# Mutating a nanobody against a Bacillales antibiotic biosynthesis monooxygenase

The surface covered by the nanobody was a patch of helices and neighbouring strands on an antibiotic biosynthesis monooxygenase from Bacillales. All structures and binding outcomes described here were computed rather than measured.

Target sequence, possibly one domain of the protein: MIIIHAKMTIDSTKEAKFLEEMTSLLELSRAEEGNISYDLTKQTDRENEFIMLEIWKDVNAVTAHNTSAHFTAFAEKAKDYLTAPIQINLFEANKLK

Starting nanobody: QVQLQESGGGLVQPGGSLRLSCAASGDVLLITKIGWYRQSPGKQRELVATITVYGKTDHVYSVKGRFTISRENAKNAWYLQMNSLKPEDTGVYYCHATLAYGLESWGQGTQVTVSS

Folding the sequences together gives this model.
């Protein structure tokens, strides 16, 4: 099981447009066979900071996601919204409960 | 973070062959495409060949038929087989990784010199 935390710092003037674009990404990513969960969260104590919390079945599922049309289209547009490089943490894990 | 390490460069005569290797470490799951670039003296860094994570390759016209990019079956290593080398192929060769979220990583480069 693969866990991904992707932290995004977004231009505050473009947040509404960013969240609009996220609707399609969330829907299509959750529909992927290997997706366990795909959730966009916002930091409560830092404006314009979002974290995508992702859980994938295995490494093949992550590779399929990272090469998918919906993700690559988003990643290209993300350049217009971000004010800092995306910070990504990857974990291999077993669910205990 | 993805770290790339090139090896296999050196001095070779025209018509000779070299195989460059690129080994990746760190967050290798983020890699979606590997490329080889080269920089000749006094010139800008230029693309030579690419391979996607699913094995689709592309080569620039000037090296087509002479160079072949490939991936190690086990994983996290890539090669550039360079045959029929010419003096104009001289330069520093860099491994490049395209990563998820539009990120990228570069190796330190390996020198290839083609001279008699």

Residues are numbered sequentially along each chain, not by an antibody scheme. At the start, the binder's CDR1 loop met the target through D27, L29, L30 and T32, CDR2 through V53 and Y54, and CDR3 through A100 and Y101. Each step mutated the incumbent, meaning the best design so far, and was compared with it.

Step 1. There was reason to expect that L29F would make binding much weaker. Binder L29 had rested against V59 and V62 on a target helix, but the mutant could not be placed confidently on the target. Phenylalanine is also hydrophobic, so its larger, rigid ring was the likely difficulty. The incumbent stayed.

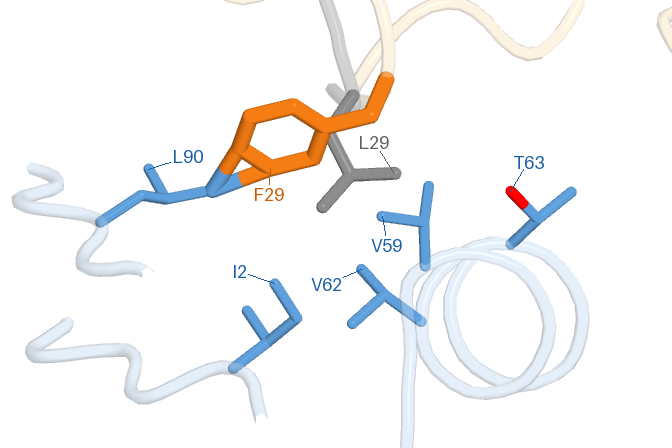
L29F beside target V59, V62 and L90, with the old side chain gray, the new one orange and target residues blue. Throughout, dashed lines are the polar contacts of just the one model drawn; some don't hold up in repeat predictions, and the text doesn't count them.

Step 2. The binder was modified through D27F and L30F, and its predicted affinity fell. Both original CDR1 residues had lain against target strand residue L90. With rings in their places, no reliable binding position emerged. Crowding was plausible, but neither mutation could be blamed individually, and both were dropped.

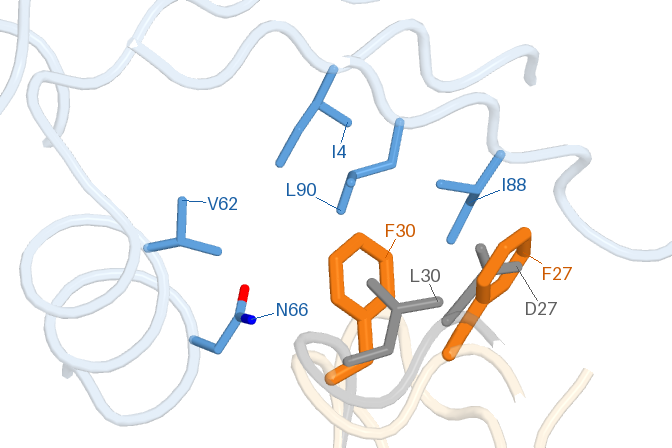
D27F and L30F near target V62, N66, I88 and L90.

Step 3. Given Y54Q and L103G, the binder was predicted to bind about as well as before. In CDR2, Y54 had leaned on target T67, which glutamine only grazed. In CDR3, L103 had brushed target I88, while glycine made no lasting contact. These contacts seemed dispensable here, but the pair offered no gain and was not kept.

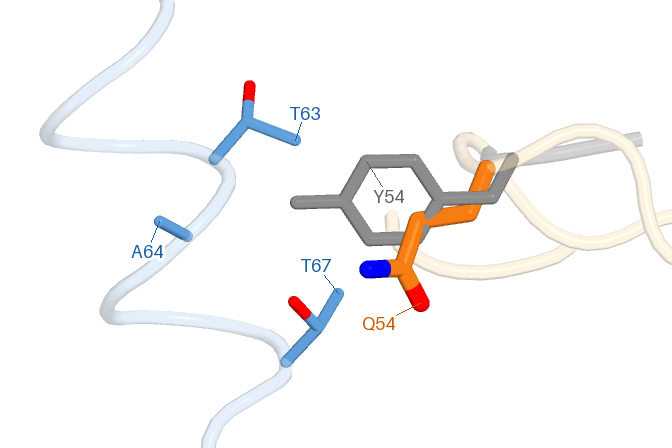
Y54Q beside target T63, A64 and T67.

Step 4. With Y101S in place, the binder fell far short of the incumbent in the predictions. This CDR3 tyrosine had nestled among target A6, F71, I86 and I88 and formed a hydrogen bond to target E54. The serine mutant had no dependable binding position, suggesting that a hydroxyl without the ring could not fill this hydrophobic pocket. Tyrosine stayed.

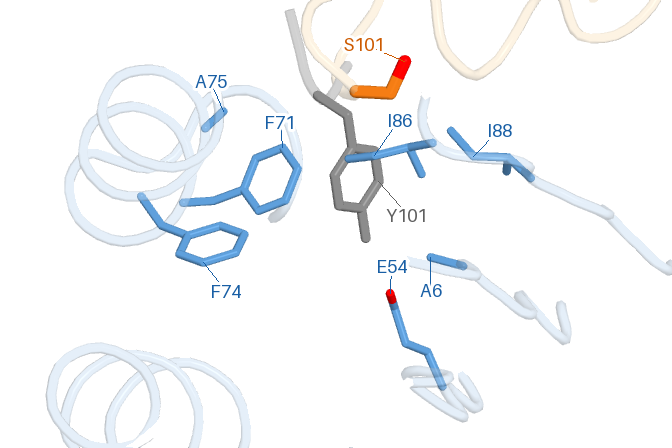
Y101S, laid onto the earlier design's pose, among target A6, E54, F71, I86 and I88.

Step 5. D58N and Y101W together were expected to strengthen binding. Binder position 58, in CDR2, made no persistent target contact before or after. W101 gave up the contact with target A6 and the hydrogen bond to E54, kept F71, I86 and I88, and reached M8, F74, A75 and A78. Broader hydrophobic packing by the larger ring system was a plausible explanation, although neither mutation was tested alone. Both entered the new incumbent.

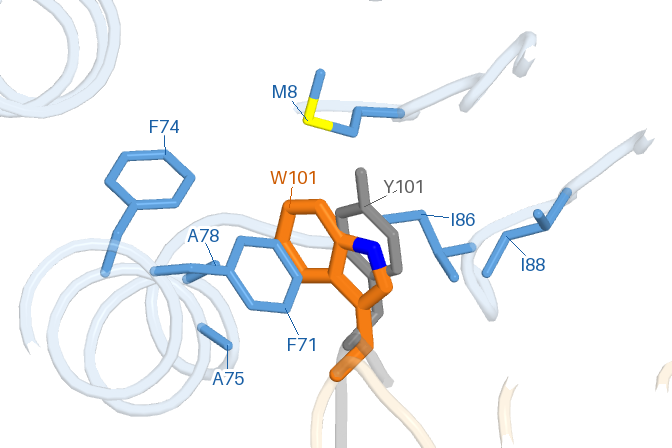
Y101W among target M8, F71, F74, A75, A78, I86 and I88.

Step 6. The binder was altered through D27E, and its computed affinity held roughly steady. Glutamate lay against target L90 just as aspartate had. The extra methylene preserved the negative charge and found no new partner, so D27 was retained.

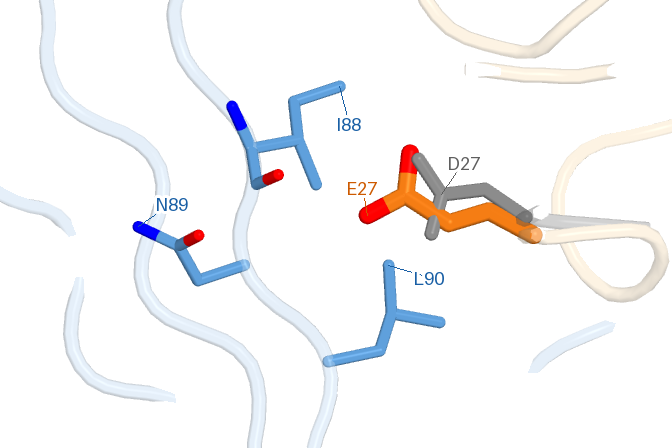
D27E beside target I88, N89 and L90.

Step 7. Given Y54F, the binder was predicted to bind worse, and the mutation was discarded. Both rings lay on target helix residues T63 and T67, so the contacts did not explain the loss. Since glutamine had been tolerated in the double mutant of step 3, a polar tip may have suited this threonine surface, although the incumbent showed no hydrogen bond there.

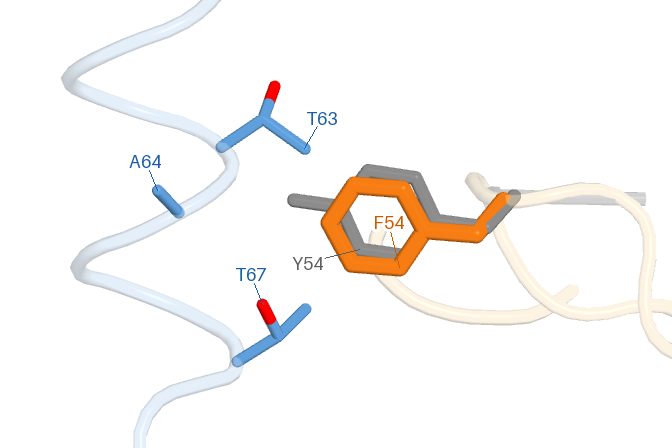
Y54F beside target T63, A64 and T67.

Step 8. With L30R in place, the modelled binder greatly underperformed the incumbent. Binder L30 had by then been nestling against both I88 and L90 on the target strand, whereas the arginine mutant could not be positioned with confidence. A long, charged side chain was probably a poor partner for these hydrocarbon groups. Leucine stayed.

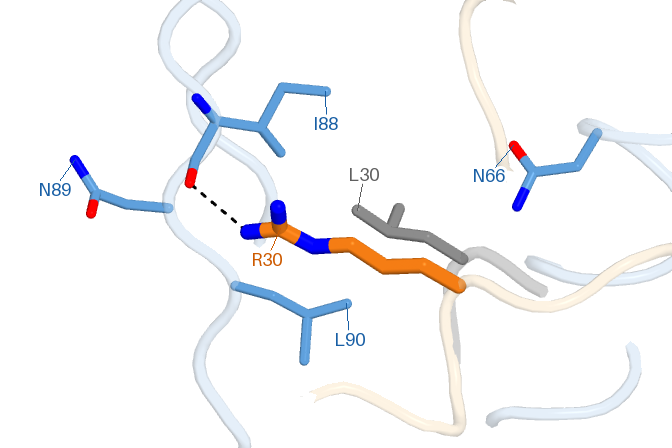
L30R near target N66, I88, N89 and L90.

Step 9. There was reason to expect much weaker binding from L29D with W101M. Binder L29 had bridged target V59, V62 and L90, and W101 had occupied the pocket around F71. The double mutant yielded no trustworthy arrangement and was dropped. Either a charge on a nonpolar patch or a flexible chain in place of a broad ring could have been responsible.

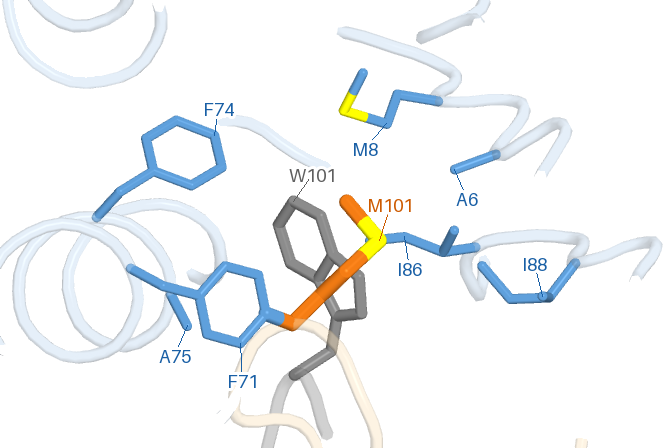
W101M among target M8, F71, F74, I86 and I88.

Step 10. The mutation L29G sent the binder's predicted affinity sharply down. Glycine left no side chain to span target V59, V62 and L90, and the position of the binder became uncertain. Lost packing, perhaps with added loop flexibility, was the likely cost. Leucine was retained.

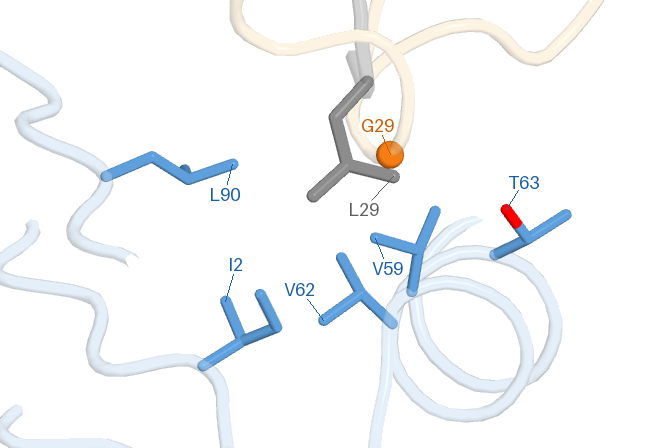
L29G near target V59, V62 and L90.

Step 11. Given G102S, the binder was predicted to bind better. The CDR3 glycine had made no regular contact, whereas serine formed a hydrogen bond to target E76, on the helix bordering the W101 pocket. A small hydroxyl donor suits a carboxylate, and it apparently outweighed the loss of the contact between binder L29 and target L90. This design became the incumbent.

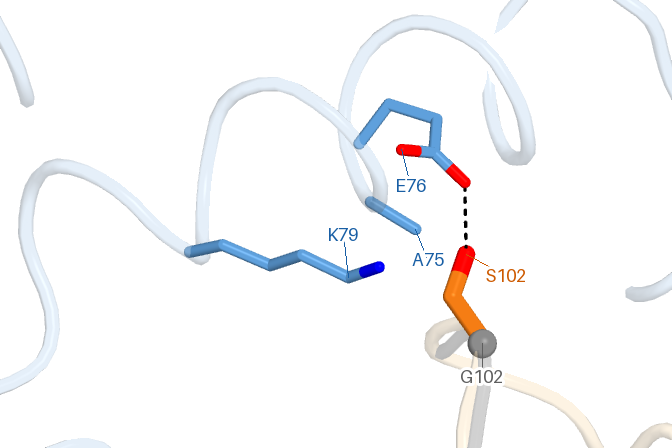
G102S beside target A75, E76 and K79.

Step 12. With D27Y in place, the binder outperformed the incumbent in the predictions and replaced it. Aspartate had touched only target L90. Tyrosine kept that contact and also lay against N89, forming a hydrogen bond with it, while binder L29 regained L90. A broad ring with hydrogen-bonding capacity appeared to suit this mixed polar and nonpolar stretch of strand.

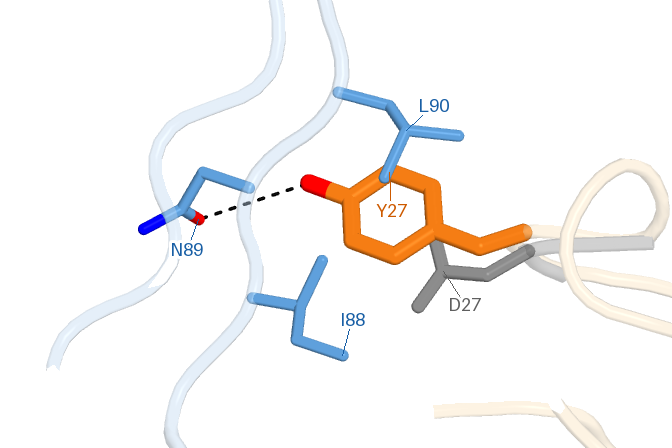
D27Y beside target I88, N89 and L90.

Step 13. L30H with W101V was expected to make binding far weaker. The pair put a polar ring where leucine had met target I88 and L90, and a short branched side chain in the tryptophan's pocket. No convincing complex emerged. Either change might have spoiled the hydrophobic packing, and neither was kept.

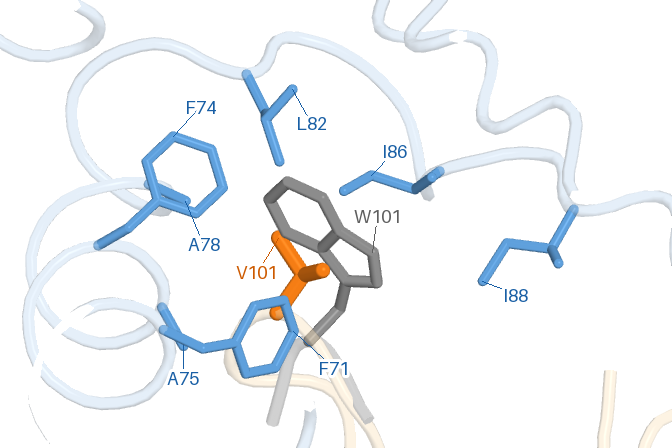
W101V among target F71, F74, A75, A78, I86 and I88.

Step 14. The binder was modified through W101I, and its computed affinity fell steeply. Tryptophan had reached from target M8 to A78 and I88, but the isoleucine mutant lacked a well-defined binding position. Hydrophobicity alone seemed insufficient for this pocket, since every design without an aromatic ring at 101 had fared badly. Tryptophan stayed.

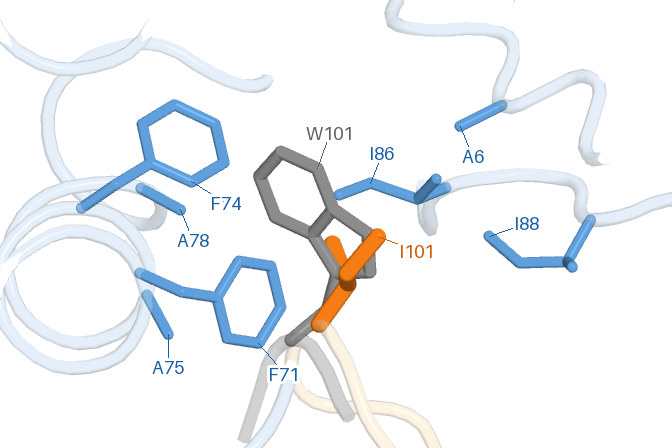
W101I among target F71, F74, A75, A78, I86 and I88.

Step 15. Given L29F, now on a different incumbent from that of step 1, the binder was predicted to bind much worse. Phenylalanine touched target V59, V62 and L90, as leucine had. Elsewhere, however, binder Y27 lost its packing against target N89, L30 lost I88, and Y54 lost T63. The bulkier ring may have kept its own contacts by pushing the rest of the binder out of position. It was rejected.

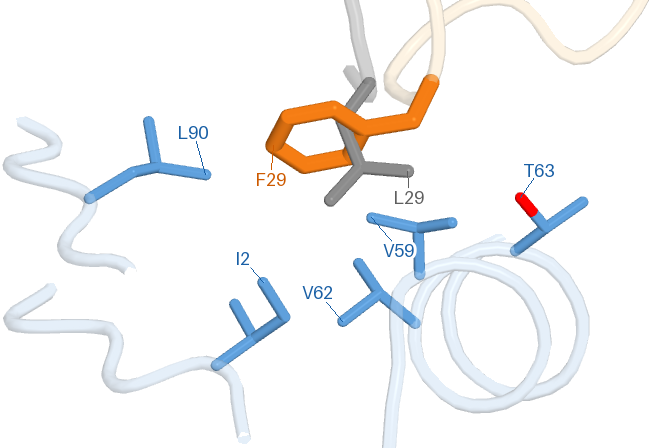
L29F beside target I2, V59, V62, T63 and L90.

Step 16. With Y27E in place, the modelled binder underperformed the incumbent. Glutamate still met target L90 but lost both the packing and the hydrogen bond with N89. This agreed with steps 6 and 12, since neither acidic residue had engaged N89, the likely source of tyrosine's advantage. Y27 stayed.

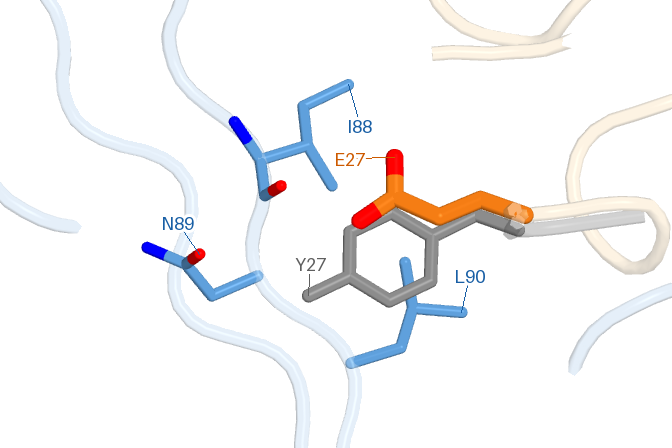
Y27E beside target I88, N89 and L90.

Step 17. There was reason to expect that L30V with V53N would greatly weaken binding. Binder L30 had covered target I88 and L90, and V53 in CDR2 had rested on T63. The mutant could not be placed reliably and was set aside. Shorter reach at 30 or added polarity at 53 might have contributed, but their effects could not be separated.

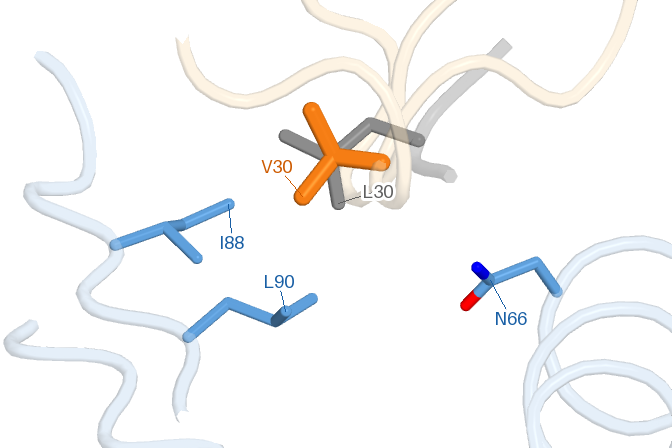
L30V near target N66, I88 and L90.

Step 18. The mutation L29S lowered predicted affinity sharply. Serine retained target V59 but no longer reached V62 or L90. Binder Y54 gained a hydrogen bond to target T67, while S102 lost its bond to E76, suggesting that the whole binder had shifted. With larger and smaller replacements both faring badly, leucine's size and shape appeared to matter, and it was kept.

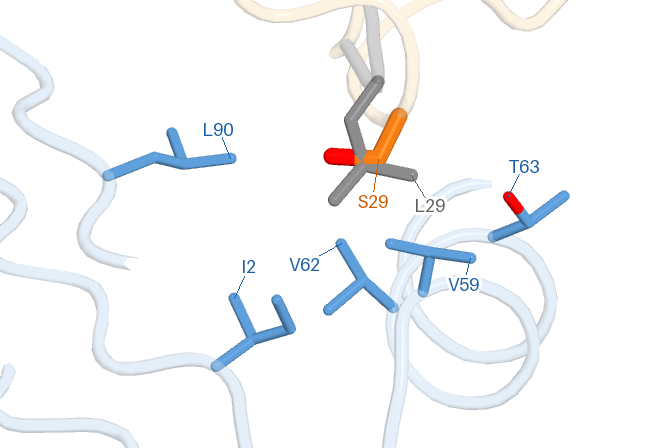
L29S near target V59, V62, T63 and L90.

Step 19. Given V53S, the binder was predicted to bind worse. Valine had sat against target T63, whereas serine only skimmed T63 and T67. Threonine offers a methyl group as well as a hydroxyl, and valine probably made better use of that nonpolar surface. The incumbent stayed.

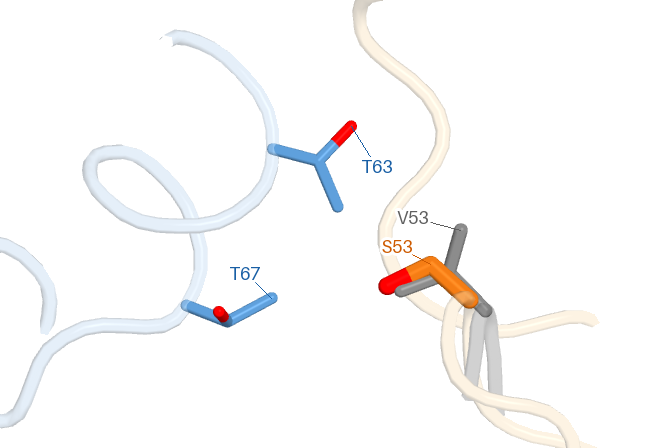
V53S beside target T63 and T67.

The best design overall came from step 12 and carried D27Y, D58N, Y101W and G102S. It was predicted to bind far better than the starting nanobody, with a confidently modelled interface.

Final nanobody: QVQLQESGGGLVQPGGSLRLSCAASGYVLLITKIGWYRQSPGKQRELVATITVYGKTNHVYSVKGRFTISRENAKNAWYLQMNSLKPEDTGVYYCHATLAWSLESWGQGTQVTVSS

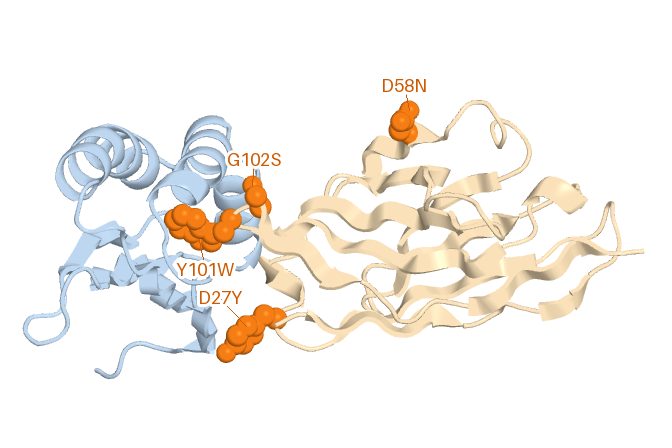
The whole final complex, with the target pale blue, the binder pale orange and side chains that differ from the start as orange spheres.

The predictions favored a binder anchored by hydrophobic side chains of well-matched size. Position 101 called for a large aromatic residue, tryptophan in the best design, in the target pocket lined by M8, F71, F74, A75, A78, I86 and I88. Leucine was preferred at binder position 29, across target V59, V62 and L90, and at position 30, against I88 and L90.

Around these anchors, the predictions favored Y27 packing and hydrogen-bonding with target N89, S102 bonding to target E76, and V53 and Y54 resting on the target's T63 and T67 surface. Binder T32 and A100 also touched the target but were never varied, and N58 had no demonstrated role of its own. The changes to avoid were non-aromatic residues at 101, bulkier, smaller or polar residues at 29, arginine at 30, an acid in place of Y27, serine at 53 and phenylalanine at 54.